# A nanobody against a TfoX/Sxy family protein

The target is a TfoX/Sxy family protein from Cyanobacteriota, possibly a single domain of it.

Target sequence: MDPEKVRFRDEMVRCLNQVAPVTARGMFGGYGLYCEGVMFALIAYNTLYFKVDDGNRQDYIDAGMGPFVYEGKGKPIQMSYYQLPETVLNEVPLLAEWVEKSHAAGRRAKQGKKGKRQKAKGRKQIQD

Starting nanobody, numbered sequentially: EVQLVESGGGLVQPGGSLRLSCAASGVTGRIRFAGWFRQAPGKGREFVATHLFFFSDSRTNYADSVKGRFTISRDNAGNSVYLQMNSLRAEDTAVYYCLFVFRSPNSGSRNSYYWGQGTQVTVSS

Here is the predicted structure of the unmutated complex.
């Protein structure tokens, strides 16, 4: 195991444990990150990615973040995980919010529910 | 306006106990996260214990350094959080801060968060 990957994993898990009980499991090329049995994030190439669905995708687009793309032997495969902004990682209250949303997205995916989801696009959100 | 009142800090001998309280008033949203963080002189603020409301029920989380000694709890109403601190050690000396995160019941609102002003805990013989 590459020591730099282990150090990055340990630091990310430490940061995330400020807001939720998080564990890491080895995966091809990186780590899956779990809270309460739900994979809500992954680490690849020393970069932290959070699970995204229609419920939280706009937050990442607004922050200029893009999806994790796996480059196998064929064509690039776009995963439903987006890079977490450093500004969120460094602000505990924001990190708590974004962890909760990604955990909810991971929970929906684990349950296998494919029901209709209303788009969140076009709804203005205001922090008071 | 939301206000947080922290209390329960003080000076205690090693092995002693303290109970911290943090009460939120003026809240109209649902609690999503509440917890305790601490900052020792010359160090960054660190996680101690949190209450998570990511599901229909709440869960607790503790820093490794306090597991088995500290217990986070809350009122049934959910607007006060407590930290029972047992078997205190010199390294527990810090200013302790509570944090609350709320979500408006109306759709389209983002979470709001509030830090307490801090309460000093000093563990010294």
């Amino acid at each position: 195991m590459d020591p730099e990957k282990v150090r990055f994993r340990d630091e990310m898990v430490r940061c995330l444990n400020q807001v939720a009980p998080v564990t890491a499991r080895g995966m091809f090329g990186g780590y899956g990150l779990y809270c309460e049995g739900v994979m809500f994030a992954l680490i690849a190439y020393n970069t932290l990615y959070f699970k995204v669905d229609d419920g939280n995708r706009q937050d990442y687009i607004d922050a200029g973040m893009g999806p994790f793309v796996y480059e196998g032997k064929g064509k690039p495969i776009q995963m439903s995980y987006y890079q977490l902004p450093e500004t969120v990682l460094n602000e505990v209250p924001l990190l708590a919010e974004w962890v909760e949303k990604s955990h909810a997205a991971g929970r929906r995916a684990k349950q296998g529910k494919k029901g209709k989801r209303q788009k969140a696009k076009g709804r203005k959100q205001i922090q008071d | 306006e939301v206000q947080l009142v922290e209390s329960g800090g003080g000076l205690v001998q090693p092995g002693g106990s303290l109970r911290l309280s943090c009460a939120a008033s003026g809240v109209t949203g649902r609690i999503r996260f509440a917890g305790w963080f601490r900052q020792a002189p010359g160090k960054g603020r660190e996680f101690v214990a949190t209450h998570l409301f990511f599901f229909s029920d709440s869960r607790t989380n503790y820093a490794d350094s306090v597991k088995g000694r500290f217990t986070i709890s809350r009122d049934n109403a959910g607007n006060s959080v407590y930290l029972q601190m047992n078997s205190l050690r010199a390294e527990d000396t810090a200013v302790y801060y509570c944090l609350f995160v709320f979500r408006s019941p109306n759709s389209g609102s983002r979470n709001s968060y509030y830090w307490g002003q801090g309460t000093q805990v000093t563990v010294s013989s």

All structures and binding effects here were computed, and none is an experimental finding.

## The loops facing target A96 and E100

For the binder carrying F33Y/R110S, predicted association was strongly disfavored relative to the starting design. Binder F33 had rested against target V19 and A96, while binder R110 lay near the like-charged target K101. The variant could not be placed confidently. A hydroxyl may suit that nonpolar patch poorly, but either substitution could be responsible.

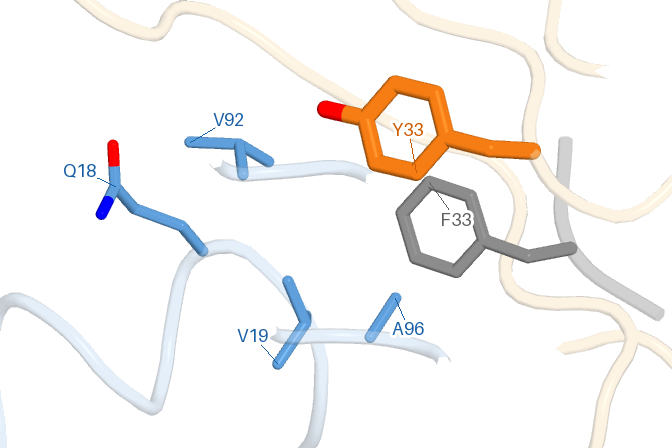
F33Y near target Q18, V19, V92 and A96, with the old side chain gray, the new one orange and target residues blue. Each close-up shows one of several predicted models, with close polar atoms joined by dashes; the text counts only contacts that most of the models share.

My guess from the prediction is that S56E greatly weakens binding. Binder S56 had no stable target contact, so the contacts do not explain why the variant lacked a reliable pose.

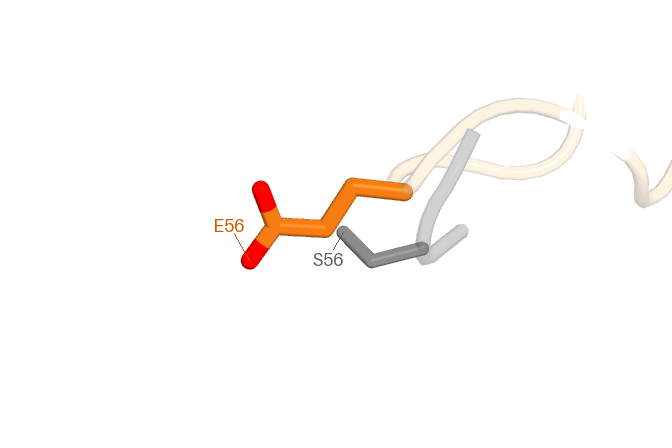
S56E laid onto the earlier pose, with no target residue close enough to draw.

Checked in silico, Y113G looked like an upgrade and became the incumbent. Binder Y113 had packed against target P93, which glycine only grazed. Binder W115 also left P93, while binder L99 gained target V92. Removing the ring may have let this face settle differently.

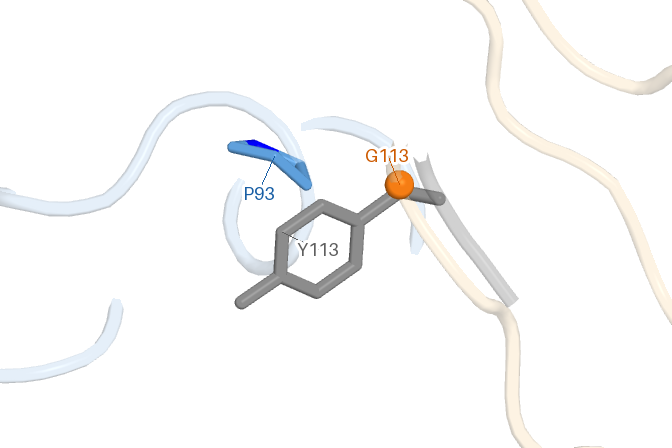
Y113G beside target P93.

Following R32K, predicted binding was sharply reduced. Lysine kept the salt bridge to target E100, but binder N111 lost a backbone hydrogen bond to target E97. Charge alone seemed insufficient, perhaps because arginine's reach and broad guanidinium group help position the loops.

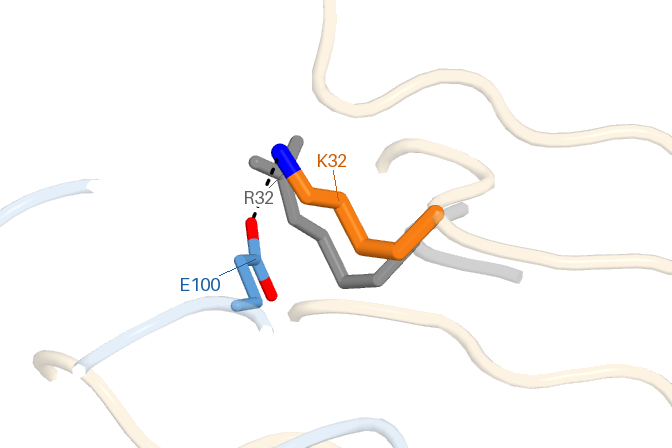
R32K beside target E100.

F33L/S56E was a large predicted improvement and became the incumbent. Binder L33 kept target V19 but gave up A96, and binder E56 made no lasting contact. Binder T50 gained a hydrogen bond to the target Q18 backbone, while binder L99 lost target P93. The smaller leucine may have allowed closer seating, although it was never tested alone. S56E, so costly earlier, was evidently acceptable alongside L33 and G113.

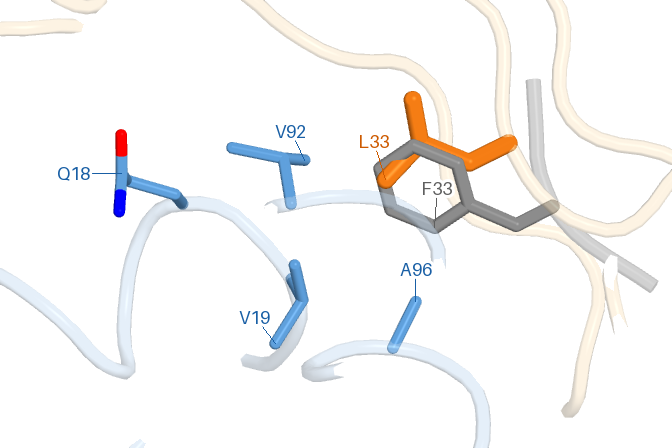
F33L among target Q18, V19, V92 and A96.

## The patch around target V19 and the helix from V92

With L33N/F54Y, modelled association was heavily disfavored relative to the incumbent, and no dependable pose emerged. Binder L33 had touched target V19, and binder F54 had lain against target E100. Both substitutions added polar groups, which may have been costly to bury.

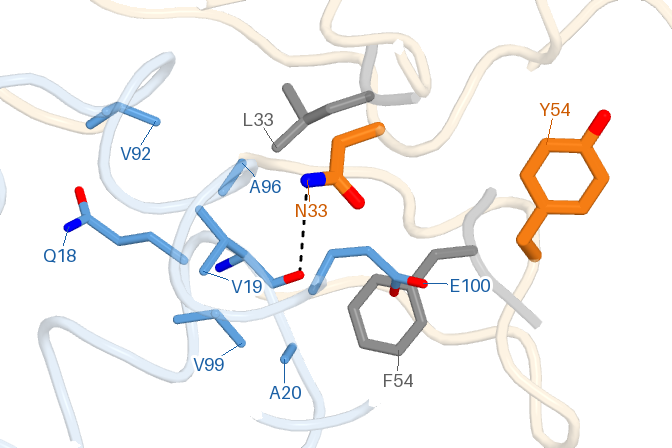
L33N/F54Y near target V19, A20, A96, V99 and E100.

I would expect L99K/G113F to weaken binding severely, and its pose was unresolved. Binder L99 had packed against target V92, while binder G113 left room beside target P93. A charge in a nonpolar contact and a restored ring were both plausible liabilities.

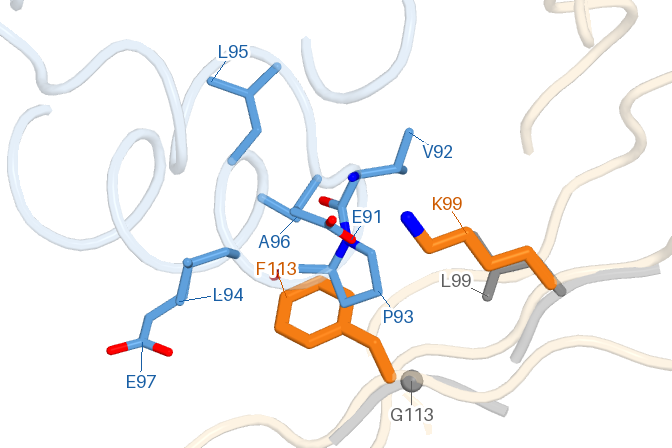
L99K/G113F laid onto the earlier pose, near target E91, V92, P93 and A96.

R103H came out of the calculation as a major downgrade. Binder R103 had formed a salt bridge with target E100, whereas the shorter, mostly neutral histidine held no contact. Hydrogen bonds from binder S109 to target K101 and from binder N111 to the target P93 backbone also disappeared, suggesting that the arginine helped anchor CDR3.

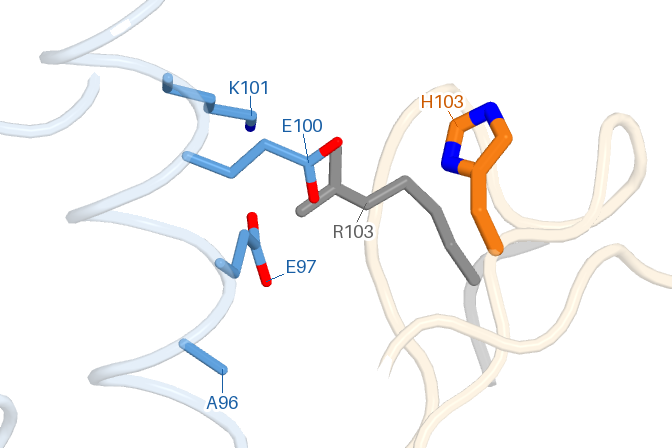
R103H near target A96, E97, E100 and K101.

After F55N, computed binding fell steeply. Binder F55 had covered target P21, C35 and E36, and the asparagine variant had no trustworthy pose. A small amide probably could not replace the ring's broad nonpolar surface.

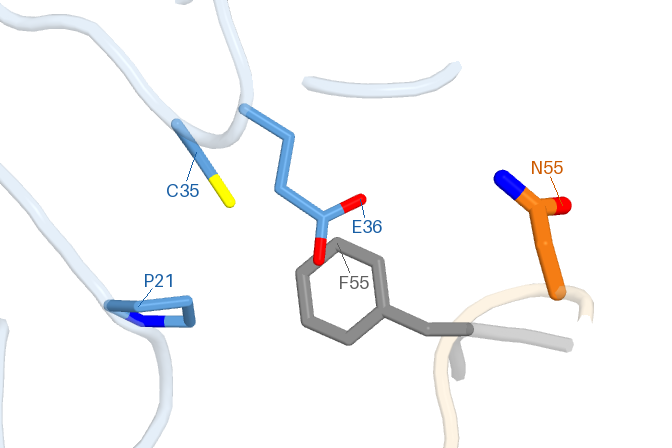
F55N beside target P21, C35 and E36.

V101L/G113H was predicted to be a serious impairment. Binder L101 touched target P93 as valine had, and binder H113 and W115 now packed there too. However, binder L33, T50 and L99 lost target V19, Q18 and V92, respectively. Bulk around the proline may have levered the binder off those contacts.

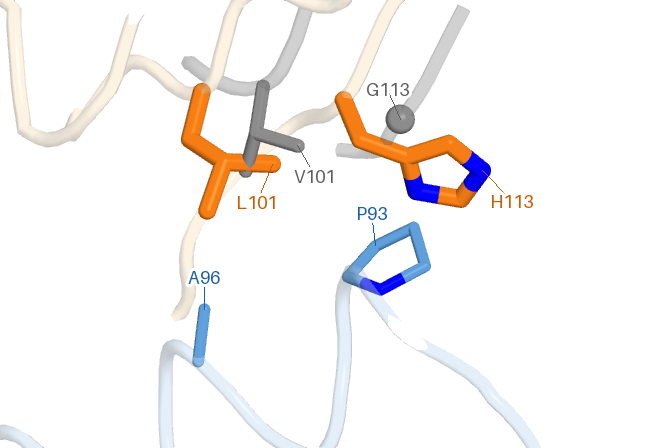
V101L/G113H near target P93 and A96.

## The charged helix face and the CDR2 edge

For F54N/R103E, predicted association fell far below the incumbent's. Binder F54 and R103 had both engaged target E100, and neither replacement held a contact. The pose shifted and binder L99 regained target P93, but binder S109 lost its bond to target K101, and binder R110 its salt bridges to target D59 and E97. Repulsion between the new glutamate and target E100 may have contributed.

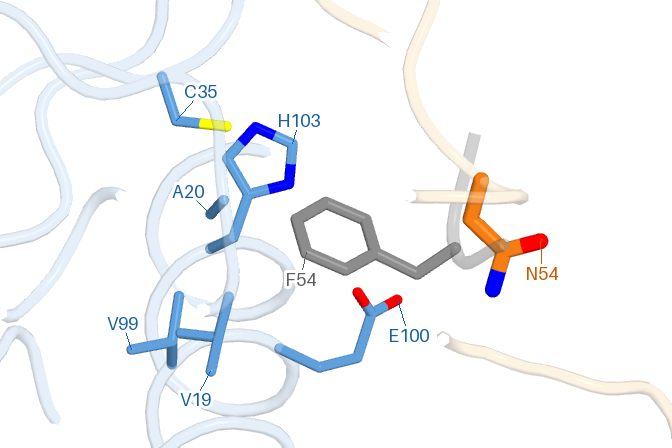
F54N near target V19, A20, V99, E100 and H103.

My reading of the prediction is that D57E leaves binding about unchanged. Neither acid made a persistent target contact, consistent with a position outside the interface. The incumbent kept D57.

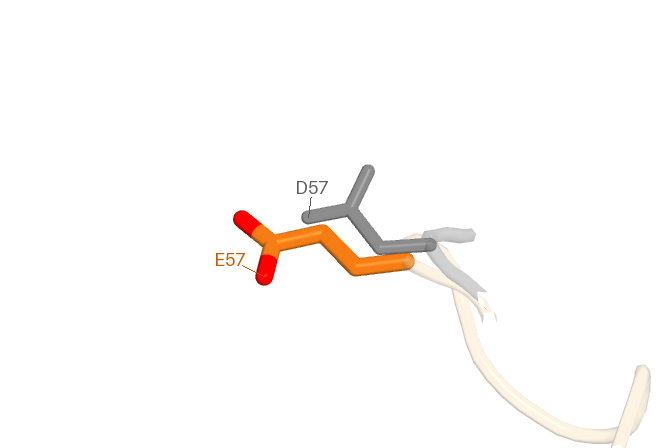
D57E, with no target residue close enough to draw.

In silico, V101T/R110F looked like a steep downgrade, with no credible pose. Binder V101 had packed against target P93. Binder R110, despite neighboring target K101, had paired with target D59 and E97. Phenylalanine cannot form those salt bridges, and threonine added polarity beside the proline, so either could have hurt.

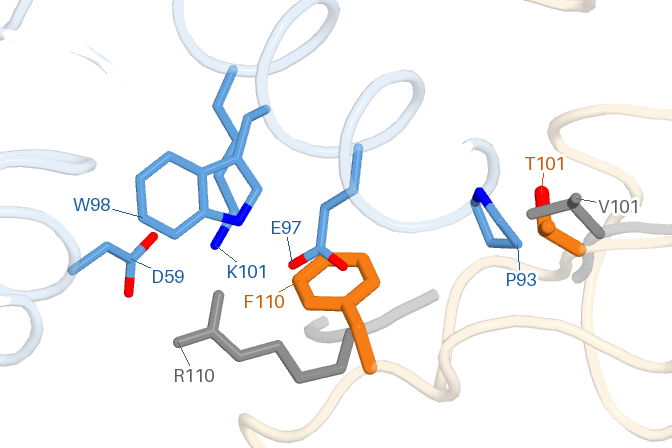
V101T/R110F near target D59, P93, E97, W98 and K101.

Following R32I/L99F, modelled binding was greatly diminished. Binder I32 merely packed against target E100 where arginine had paired with its charge, and binder F99 moved from target V92 to P93. In the shifted pose, binder L33, F37 and F54 gained target A96, P93 and P21, but binder F47 and T50 lost target Q18, and binder L52 lost target A20. The new packing apparently did not compensate.

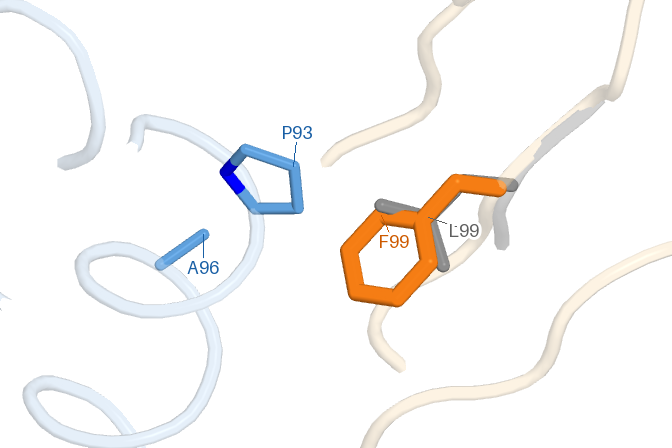
L99F near target P93 and A96, with the old binder laid onto the new pose.

T50L/R103F was a probable impairment in the model, and the binder adopted a different pose. Binder L50 traded the hydrogen bond to the target Q18 backbone for packing against target V19. Binder F103 traded the target E100 salt bridge for contact with target R107. Those two polar links may have helped fix the orientation.

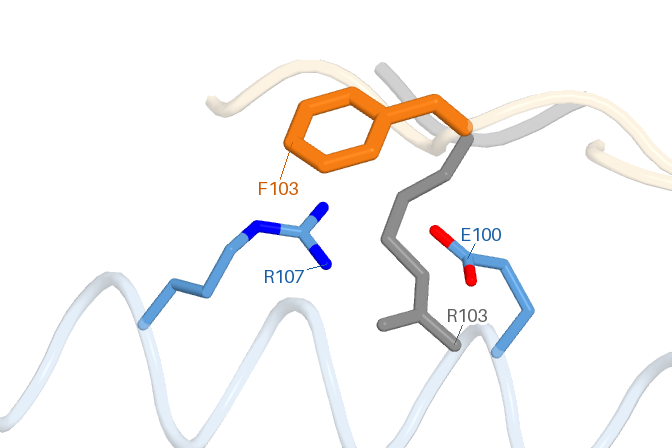
R103F near target E100 and R107, with the old binder laid onto the new pose.

With L52I/S58P, computed association was favored, making this design the incumbent. Binder I52 packed against target V19 and A20 just as leucine had, and position 58 remained without a steady contact. The contacts therefore did not explain the gain, though a beta-branched residue and a proline might stiffen CDR2.

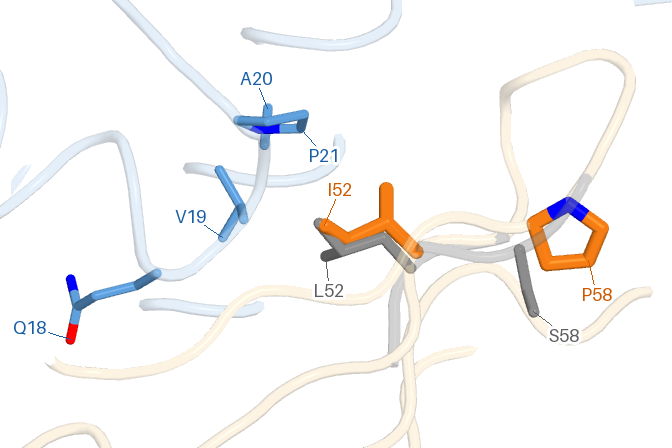
L52I/S58P near target Q18, V19, A20 and P21.

My expectation from the model is that R32K/N111L weakens binding. Binder K32 again kept the target E100 salt bridge. Binder L111 retained the packing and backbone bond to target E97 and, like binder F54, gained target A96. It lost asparagine's hydrogen bond to the target P93 backbone, however, and binder S109 lost target K101. Since R32K had already hurt alone, the leucine's own effect remained unclear.

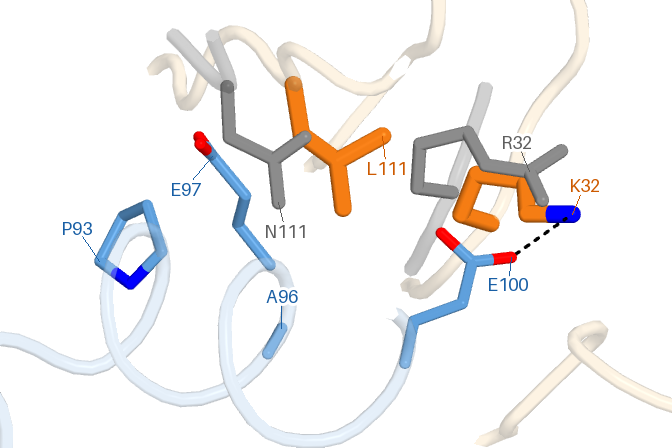
R32K/N111L near target P93, A96, E97 and E100.

## The assembled interface

The best design carried F33L/L52I/S56E/S58P/Y113G. It had a confident modelled interface and was predicted to bind far better than the starting nanobody.

Final sequence: EVQLVESGGGLVQPGGSLRLSCAASGVTGRIRLAGWFRQAPGKGREFVATHIFFFEDPRTNYADSVKGRFTISRDNAGNSVYLQMNSLRAEDTAVYYCLFVFRSPNSGSRNSGYWGQGTQVTVSS

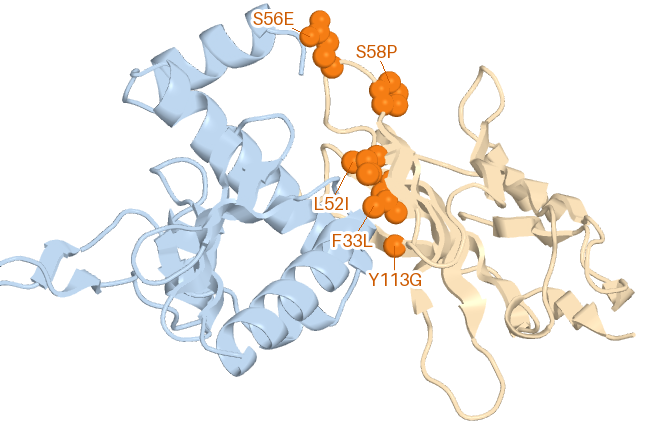
The final complex, with the target pale blue, the binder pale orange and side chains that differ from the start as orange spheres.

The predictions favored arginines facing the target's acidic residues. Binder R32 and R103 both paired with target E100, and even lysine at 32 or histidine at 103 was costly. Binder R110 paired with target D59 and E97, although it was only replaced in double substitutions. Binder R59 paired with target E36 and went untested.

Nonpolar contacts formed much of the rest. The favored design placed binder L33 and I52 on target V19, F54 on target V99 and E100, and F55 across target P21, C35, E36 and H103. Binder F37 and L99 met target V92, while V101 met target P93, with glycine at binder 113 leaving room. Binder T50, N61, S109 and N111 supplied hydrogen bonds, and binder F47 covered target N17 and Q18.

The predictions argued against removing the ring at binder 55 and, less directly because the substitutions were paired, against polar replacements at binder 33, 54, 99 and 101 or crowding target P93. Positions without contacts also deserved care, since the predicted outcome with S56E depended on the substitutions around it.